The starting design is a 72-residue helical minibinder directed at a DUF4142 domain-containing protein. All structures and binding outcomes here are computational predictions that have yet to be tested by experiment.

Target sequence: MKQSLLVLSIVAALALAGCKPDADKEAAAPAASTEPTPTGGAATPTTPPVGEASPAPEGAARASSGDDIALGLLGAVNNHEIAAAKQAQDKKVTGAVLEYAKMMEKEHTENLEKTKALGTLAETPDVKKLESKGEQDLSTLGQKSGKDYAAAYIDAMIAGHKDALQLIETQMMTVASTEPVKQHLTETKTHVEQHLAKAEAIKKAM

Starting binder sequence: ETNREKMADGARYMEEREVEMERLRRELAREMRRAGGDEKDDGVMKARKKLESVEIGFTASLHAYLYLAAQL

In silico complex, binder last:
């Protein structure tokens, strides 16, 4: 439990770049793995403008808003689930797996449309990592066929929906700022939970 | 819902993920040893995908936390 404080200590130090809570400098495990990358719009997010008193003549490109960051992550999740559902149908899955894939395509397409209606889907480095992993996962899954494919598709849906719940709770909700986006994320979480439960029931029946 | 609550939730998540990443790194190391270093082994690939999933979520959570902190 206390080893988890490494993340808190690191983030607290960064958050207090002008403070000194580094008192908890437990050399946490080197699991502070990586680093690297600056987020695509995160370095200096622009505060929301209050009253557009006057337009700037040269717009510096604005950093992505928290809402746009959340919507971008959700867009990547929806696009992956839609692509996986289409692949499953192209692979000729049958029965409950086919009905699940049809539901996935329909409901994630609807969610993607609602997501797009709320704002811009920011293309952050985290979004690009999710997209790249999703493409790799689809390629790996697509090498299977028959009942092996159907079983792997359901396993991928269980894992992917668990990952999506965590992304909603810990990344998207963290940056979301407006009530319409927060409400959409809350409703999305409920639907993702239902999709996960159904995939788990299908797996149990296999 | 306040920024302080969001920061506490994010830190707790990242803390839990850090523990999980360490466990999964050890699992991957065991699978690599079992497979004689074969990166294409099915067990190795499965262990690597589990670790990668958690690493992506951790990095995105760290970036979200840094974004929130920059707003204060």

In the computed complex, the binder meets the target with two helices. Along helix 2, binder K49 forms a salt bridge with target D137, I56 rests against target L130 and K133, H63 hydrogen-bonds to target D126, and Y67 lies against target G66, I69 and V175. From helix 1, binder K6 and Y13 reach the target surface around Q166, T170 and T174, while M14, E15 and E18 touch the target's N-terminal segment.

Every replacement is made in the binder. Each trial is built on and compared with the working design, the best variant up to that point.

## Trial 1: H63N

H63N is strongly disfavored by the calculation, and the starting design remains the working design. Binder H63, in helix 2, both hydrogen-bonds to target D126 and packs against it. With asparagine, the binder cannot be placed reliably on the target, so no new contacts can be described. Asparagine can also form hydrogen bonds, which suggests that the cost lies in giving up the ring's reach and packing surface.

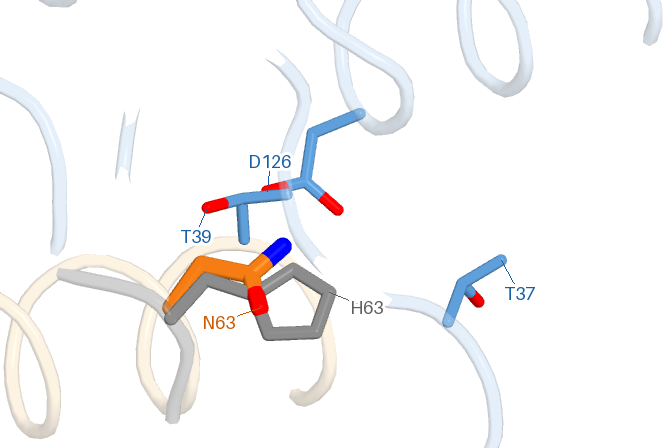
H63N is overlaid on the earlier design's pose, with the old side chain in gray, the new one in orange and target T37, T39 and D126 in blue. The close-ups each come from a single predicted structure, whose polar contacts are dashed; the text counts only contacts that most of the models share.

## Trial 2: Y13W

The Y13W variant is predicted to bind much more weakly and is set aside. Binder Y13 extends from helix 1 to lie against target Q166 and T170, whereas the tryptophan variant yields no dependable model of the complex. The larger ring system may not fit this polar patch, or the tyrosine hydroxyl may be missed, but the trial cannot separate these possibilities.

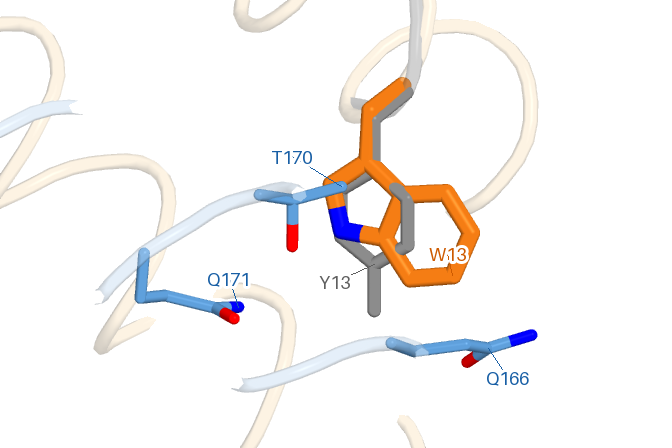
Y13W is superimposed on the earlier design's pose beside target Q166, T170 and Q171.

## Trial 3: G57R

The calculation favors G57R, which enters the working design. Glycine at this helix 2 position offers only a backbone hydrogen bond to target Q171. Arginine keeps that bond and adds a salt bridge to target D163, a hydrogen bond to Q166, and packing against both residues and L167. Its charged tip and long aliphatic stem appear well matched to a site where an acid lies beside a leucine, and it generally supports a helix better than glycine does. These gains seem to outweigh the loss of binder Y13's packing on target Q166 and binder K49's salt bridge to target D137.

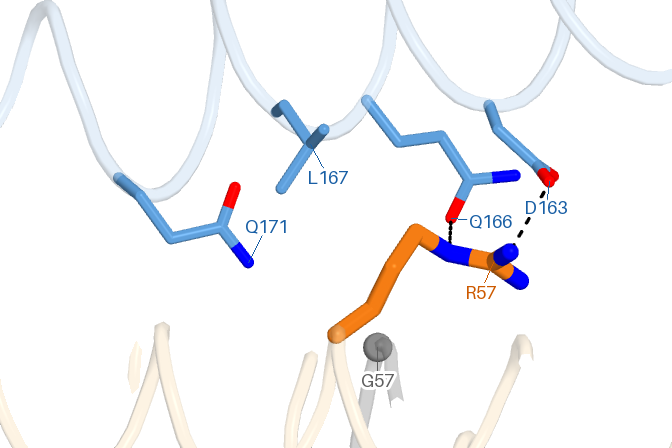
G57R is shown with target D163, Q166, L167 and Q171.

## Trial 4: D9R

With D9R, the binder is predicted to bind more tightly, and the replacement is carried forward. Binder D9, in helix 1, has no consistent contact with the target, and arginine only grazes target E169 and T174. Such light contact explains little. Exchanging a negative charge for a positive one near the target glutamate may improve the local electrostatics without a defined salt bridge.

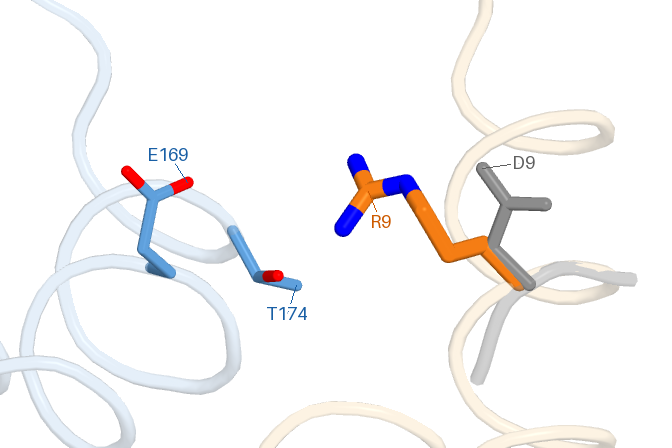
D9R is shown near target E169 and T174, with the previous binder overlaid on the new pose.

## Trial 5: Y67H

Y67H is heavily disfavored by the calculation, so the working design keeps its tyrosine. Near the end of helix 2, binder Y67 packs against target S65, G66, I69 and V175 and hydrogen-bonds to the G66 backbone. No reliable binding arrangement emerges for the variant. Histidine is shorter and more polar, and it probably can neither reach that backbone nor cover the neighboring hydrophobic side chains as well.

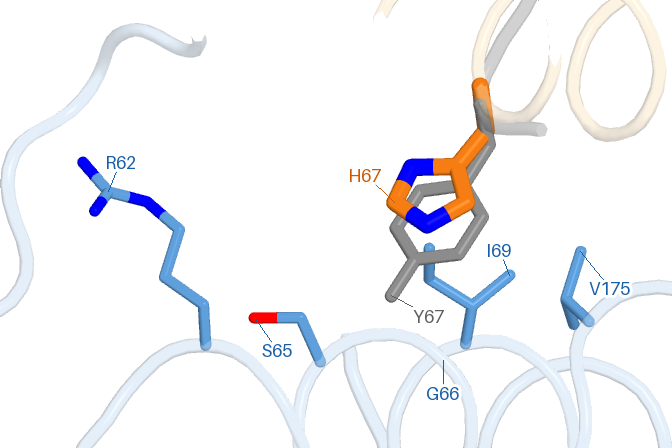
Y67H is placed on the earlier design's pose among target R62, S65, G66, I69 and V175.

## Trial 6: K49S

The K49S variant is predicted to bind more tightly and becomes the working design. By this stage, binder K49 in helix 2 makes only glancing contact with target K133 and D137, whereas serine hydrogen-bonds to both. A hydroxyl can donate and accept hydrogen bonds, which plausibly suits this oppositely charged pair better than another positive charge does. The binder also repositions, gaining a salt bridge from its D42 to target K144 and a hydrogen bond from its S53 to target K133, so part of the benefit may be indirect.

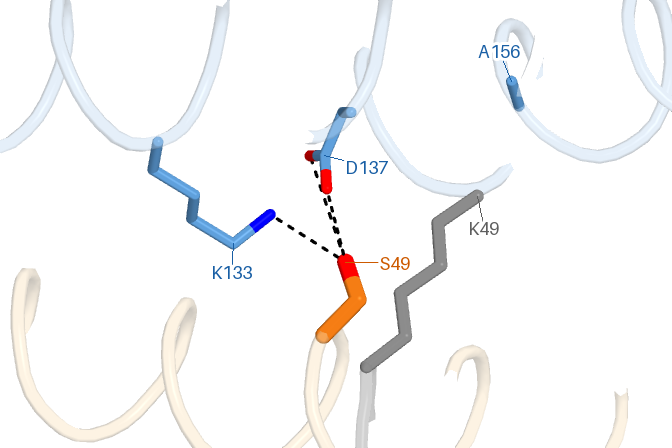
K49S is shown with target K133, D137 and A156.

## Trial 7: S53E

Predicted binding is much weaker with S53E, which is not kept. Binder S53, in helix 2, hydrogen-bonds to target K133 and D163. Glutamate forms a salt bridge with the same lysine but brings its negative charge close to target D137 and D163, and that repulsion probably outweighs the new pairing. As the binder shifts, it also loses the contacts of its D42, M45 and S49 with target K144, T140 and D137, respectively.

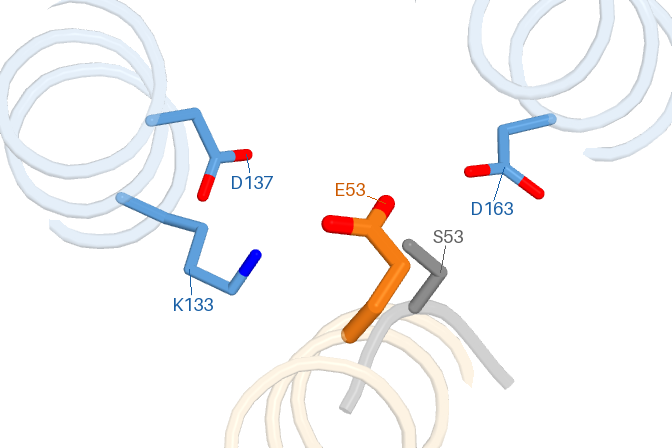
S53E appears alongside target K133, D137 and D163.

## Trial 8: A60I

A60I leaves predicted binding essentially unchanged, and alanine stays in the working design. Binder A60, in helix 2, touches target D126 and Q171. Isoleucine retains these partners and extends to target L73, L130 and L167 as the binder adjusts its position. There appears to be room for a larger hydrophobic side chain, although the contacts do not explain why the added packing brings no advantage.

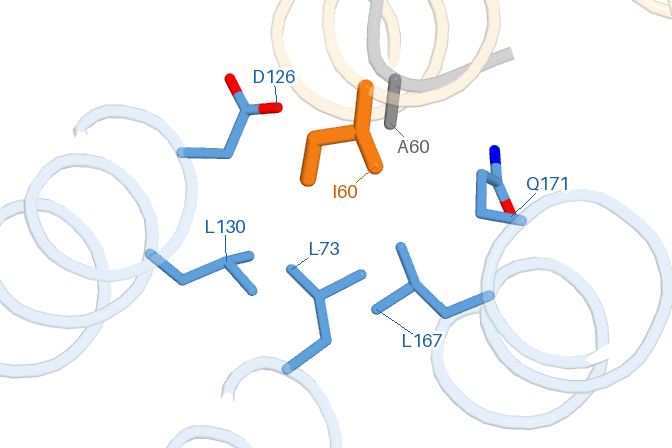
A60I is shown among target L73, D126, L130, L167 and Q171.

## Trial 9: H63L

The calculation neither favors nor disfavors H63L, so histidine is retained. Leucine gives up the hydrogen bond to target D126 but still packs against that residue and also reaches target P125. In the shifted complex, binder T59 gains contact with target D126 and K129, while binder R57 loses its hydrogen bond to target Q166. Taken with H63N, which was tested on an earlier design, this suggests that adequate packing at position 63 matters more than the ability to hydrogen-bond.

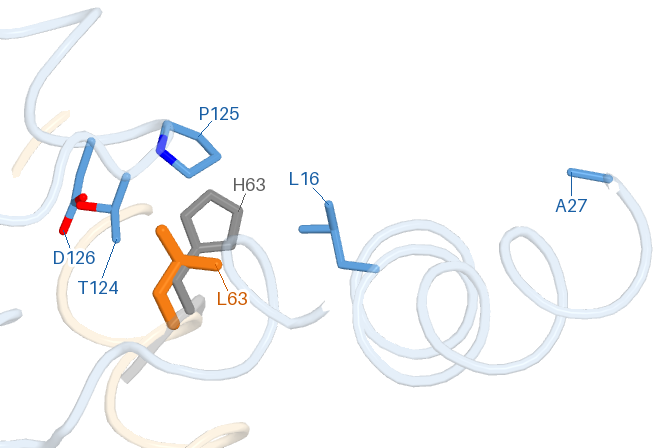
H63L is shown with target residues including T124, P125 and D126.

## Trial 10: E18T+S49N+R57S

The E18T+S49N+R57S variant is predicted to bind more weakly, and none of its replacements is kept. Binder position 18, in helix 1, has no persistent target contact as either glutamate or threonine. In helix 2, N49 preserves serine's hydrogen bonds to target K133 and D137. Binder S57 keeps the backbone bond to target Q171 but loses arginine's salt bridge to D163, hydrogen bond to Q166 and packing on Q166 and L167. Position 57 is therefore the likeliest source of the loss, but the trial does not isolate it, and the binder also moves out of contact with target T140 and K144.

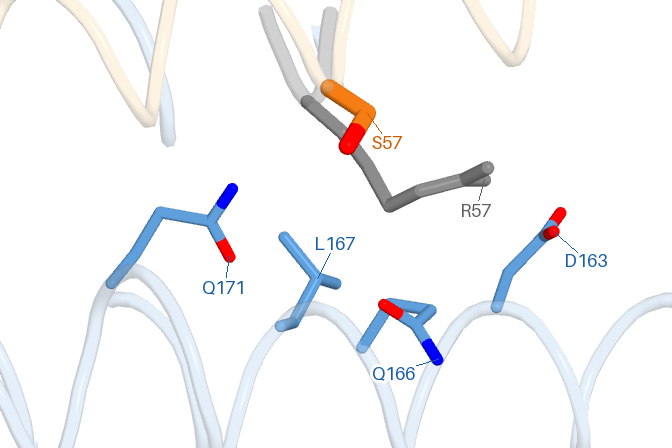
R57S is shown with target D163, Q166, L167 and Q171.

## Trial 11: E18L

E18L makes no appreciable difference to predicted binding and is not carried forward. Binder E18 no longer engages the target steadily, and leucine merely brushes target I10 and A13. The accompanying shift restores packing between binder Y13 and target Q166 but removes the hydrogen bond between binder S53 and target K133. Position 18 seems too peripheral for added hydrophobicity to matter.

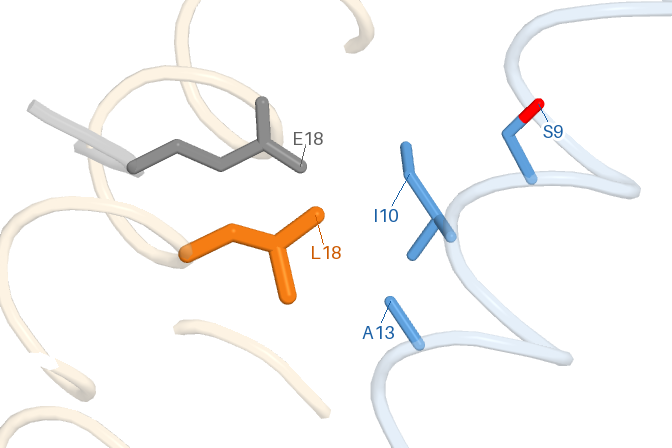
E18L appears near target S9, I10 and A13.

## Trial 12: G10L+A64L+L68F

G10L+A64L+L68F is favored by the calculation, and all three replacements join the working design. In helix 1, binder L10 packs against target T174, where glycine had no stable contact. In helix 2, binder position 64 exchanges alanine's contact with target T174 for leucine's contacts with Q171 and V175. Binder F68 keeps the contact that leucine made with target T174 and adds V175.

The binder also resettles so that its R9 packs against and hydrogen-bonds to target T174, although its K6, S53 and R57 each give up a hydrogen bond. Fuller hydrophobic coverage of target T174 and V175 is a reasonable explanation for the gain, but no single replacement can be credited.

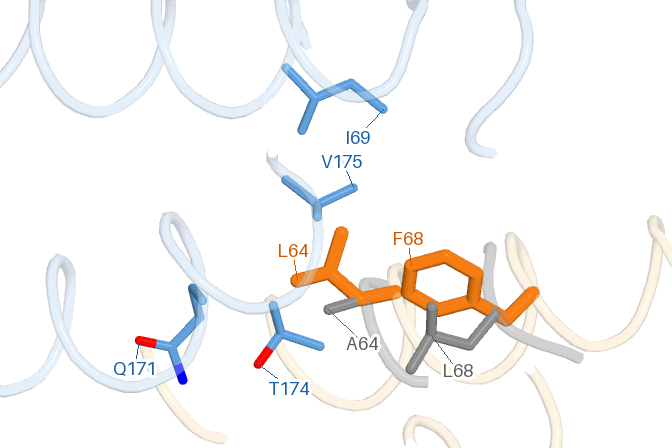
A64L and L68F are shown with target I69, Q171, T174 and V175.

## Trial 13: R57H

The R57H variant is predicted to bind about as tightly as the working design, which keeps arginine. Histidine replaces the salt bridge to target D163 with a hydrogen bond and packs against target D163, Q166 and L167. Elsewhere, binder S53 regains its hydrogen bond to target D163, while binder K46 loses a salt bridge to target D155. A full positive charge thus appears dispensable at position 57, provided the side chain reaches the aspartate and covers its neighbors, which glycine and serine do not.

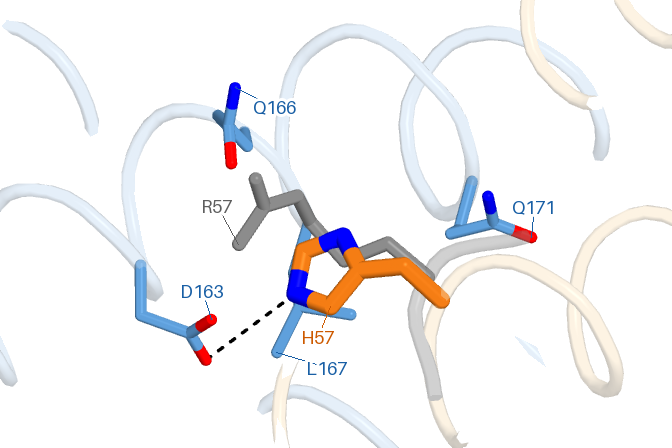
R57H is shown beside target D163, Q166, L167 and Q171.

## Trial 14: I56R

The calculation strongly disfavors I56R, and isoleucine is retained. Binder I56, in helix 2, packs against target K129, L130 and K133. Arginine still touches K129 and L130 and gains a salt bridge to target D163, but it puts a positive charge between two target lysines. The branched hydrocarbon of isoleucine probably suits the leucine and the lysine stems much better. The binder also shifts, losing the hydrogen bond from its S49 to target D137 and the packing of its E52 on target K133.

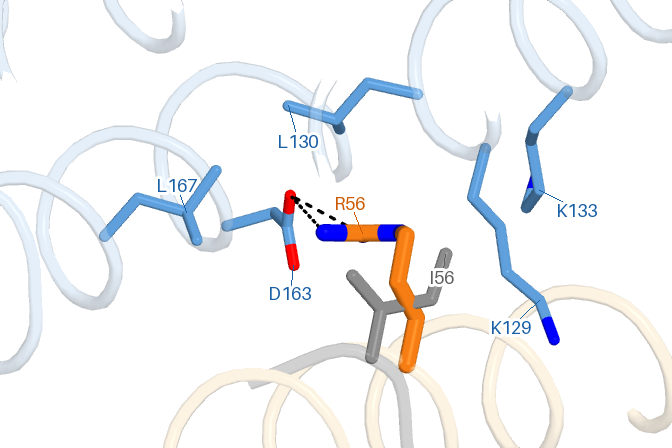
I56R is shown among target K129, L130, K133, D163 and L167.

## Trial 15: E15M

Predicted binding is about the same with E15M, and the working design is unchanged. Neither glutamate nor methionine at this helix 1 position holds a steady contact with the target, consistent with a site that now lies outside the interface. A shift in placement separates binder A11 from target L6 at no evident cost.

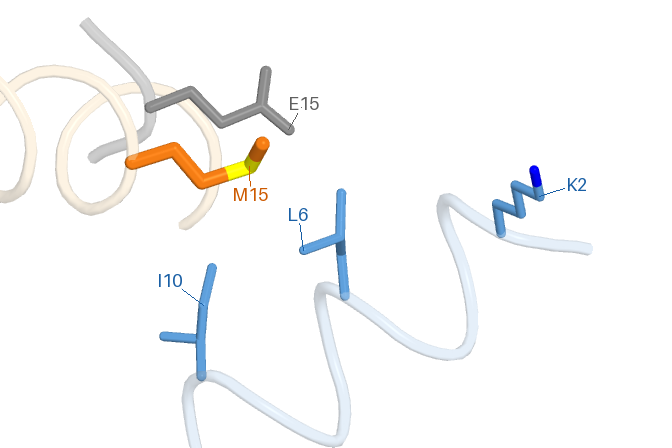
E15M is shown with target K2, L6 and I10.

## Trial 16: L62F

L62F is neutral in the calculation and is not adopted. Binder L62, in helix 2, rests against target I10, whereas phenylalanine meets target V11 after the binder shifts. One hydrophobic contact with the target's N-terminal segment appears simply to substitute for another.

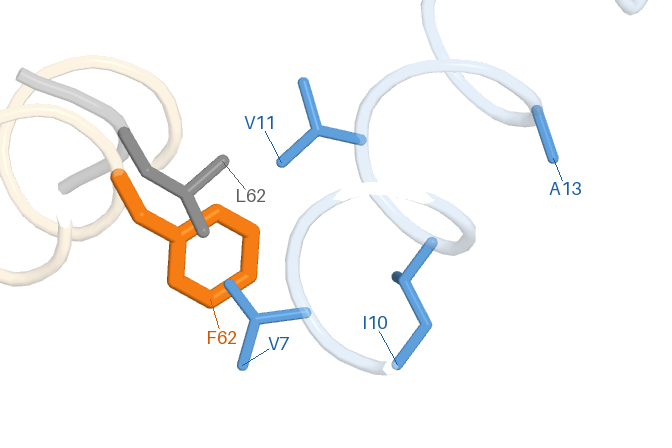
L62F appears with target V7, I10, V11 and A13.

## The final design

The best design in the series carries D9R+G10L+K49S+G57R+A64L+L68F. It is predicted to bind much more tightly than the starting design, and its interface is modelled with confidence.

Final binder sequence: ETNREKMARLARYMEEREVEMERLRRELAREMRRAGGDEKDDGVMKARSKLESVEIRFTASLHLYLYFAAQL

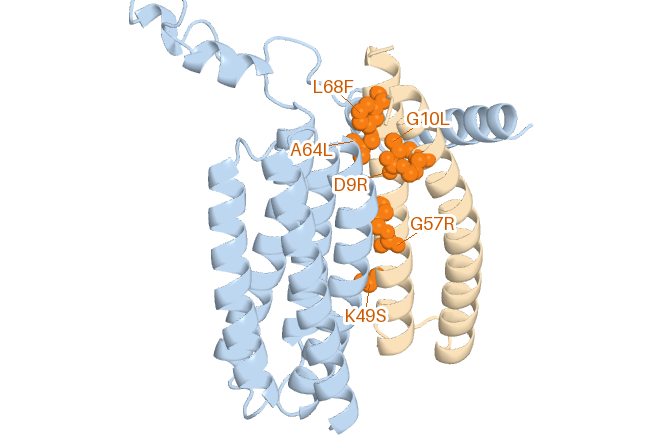
The whole final complex is shown with the target in pale blue, the binder in pale orange and the side chains that differ from the start as orange spheres.

## What this target wants from a binder

The predictions favor an interface carried mainly by helix 2, with polar contacts toward one end and hydrophobic packing toward the other. At binder positions 49 and 53, small, neutral hydrogen-bonding side chains suit the mixed charges of target K133, D137 and D163. Position 56 is best left hydrophobic against target L130, and position 57 calls for a side chain, such as arginine or histidine, that engages target D163 while covering Q166 and L167.

Farther along, binder position 63 accepts histidine or leucine against target D126, and tyrosine is preferred at 67, where it reaches the target's G66 backbone. Binder L10, L64 and F68 are favored as a group around target T174 and V175, with R9 and Y13 providing further support from helix 1. The larger or more hydrophobic side chains tried at binder positions 15, 18, 60 and 62 bring no computed benefit.

The predictions argue against a negative charge at binder position 53 or a positive charge at 56, even though each forms a new salt bridge. They also argue against the seemingly conservative replacements Y13W, H63N and Y67H, at sites where the size and shape of the side chain appear to matter.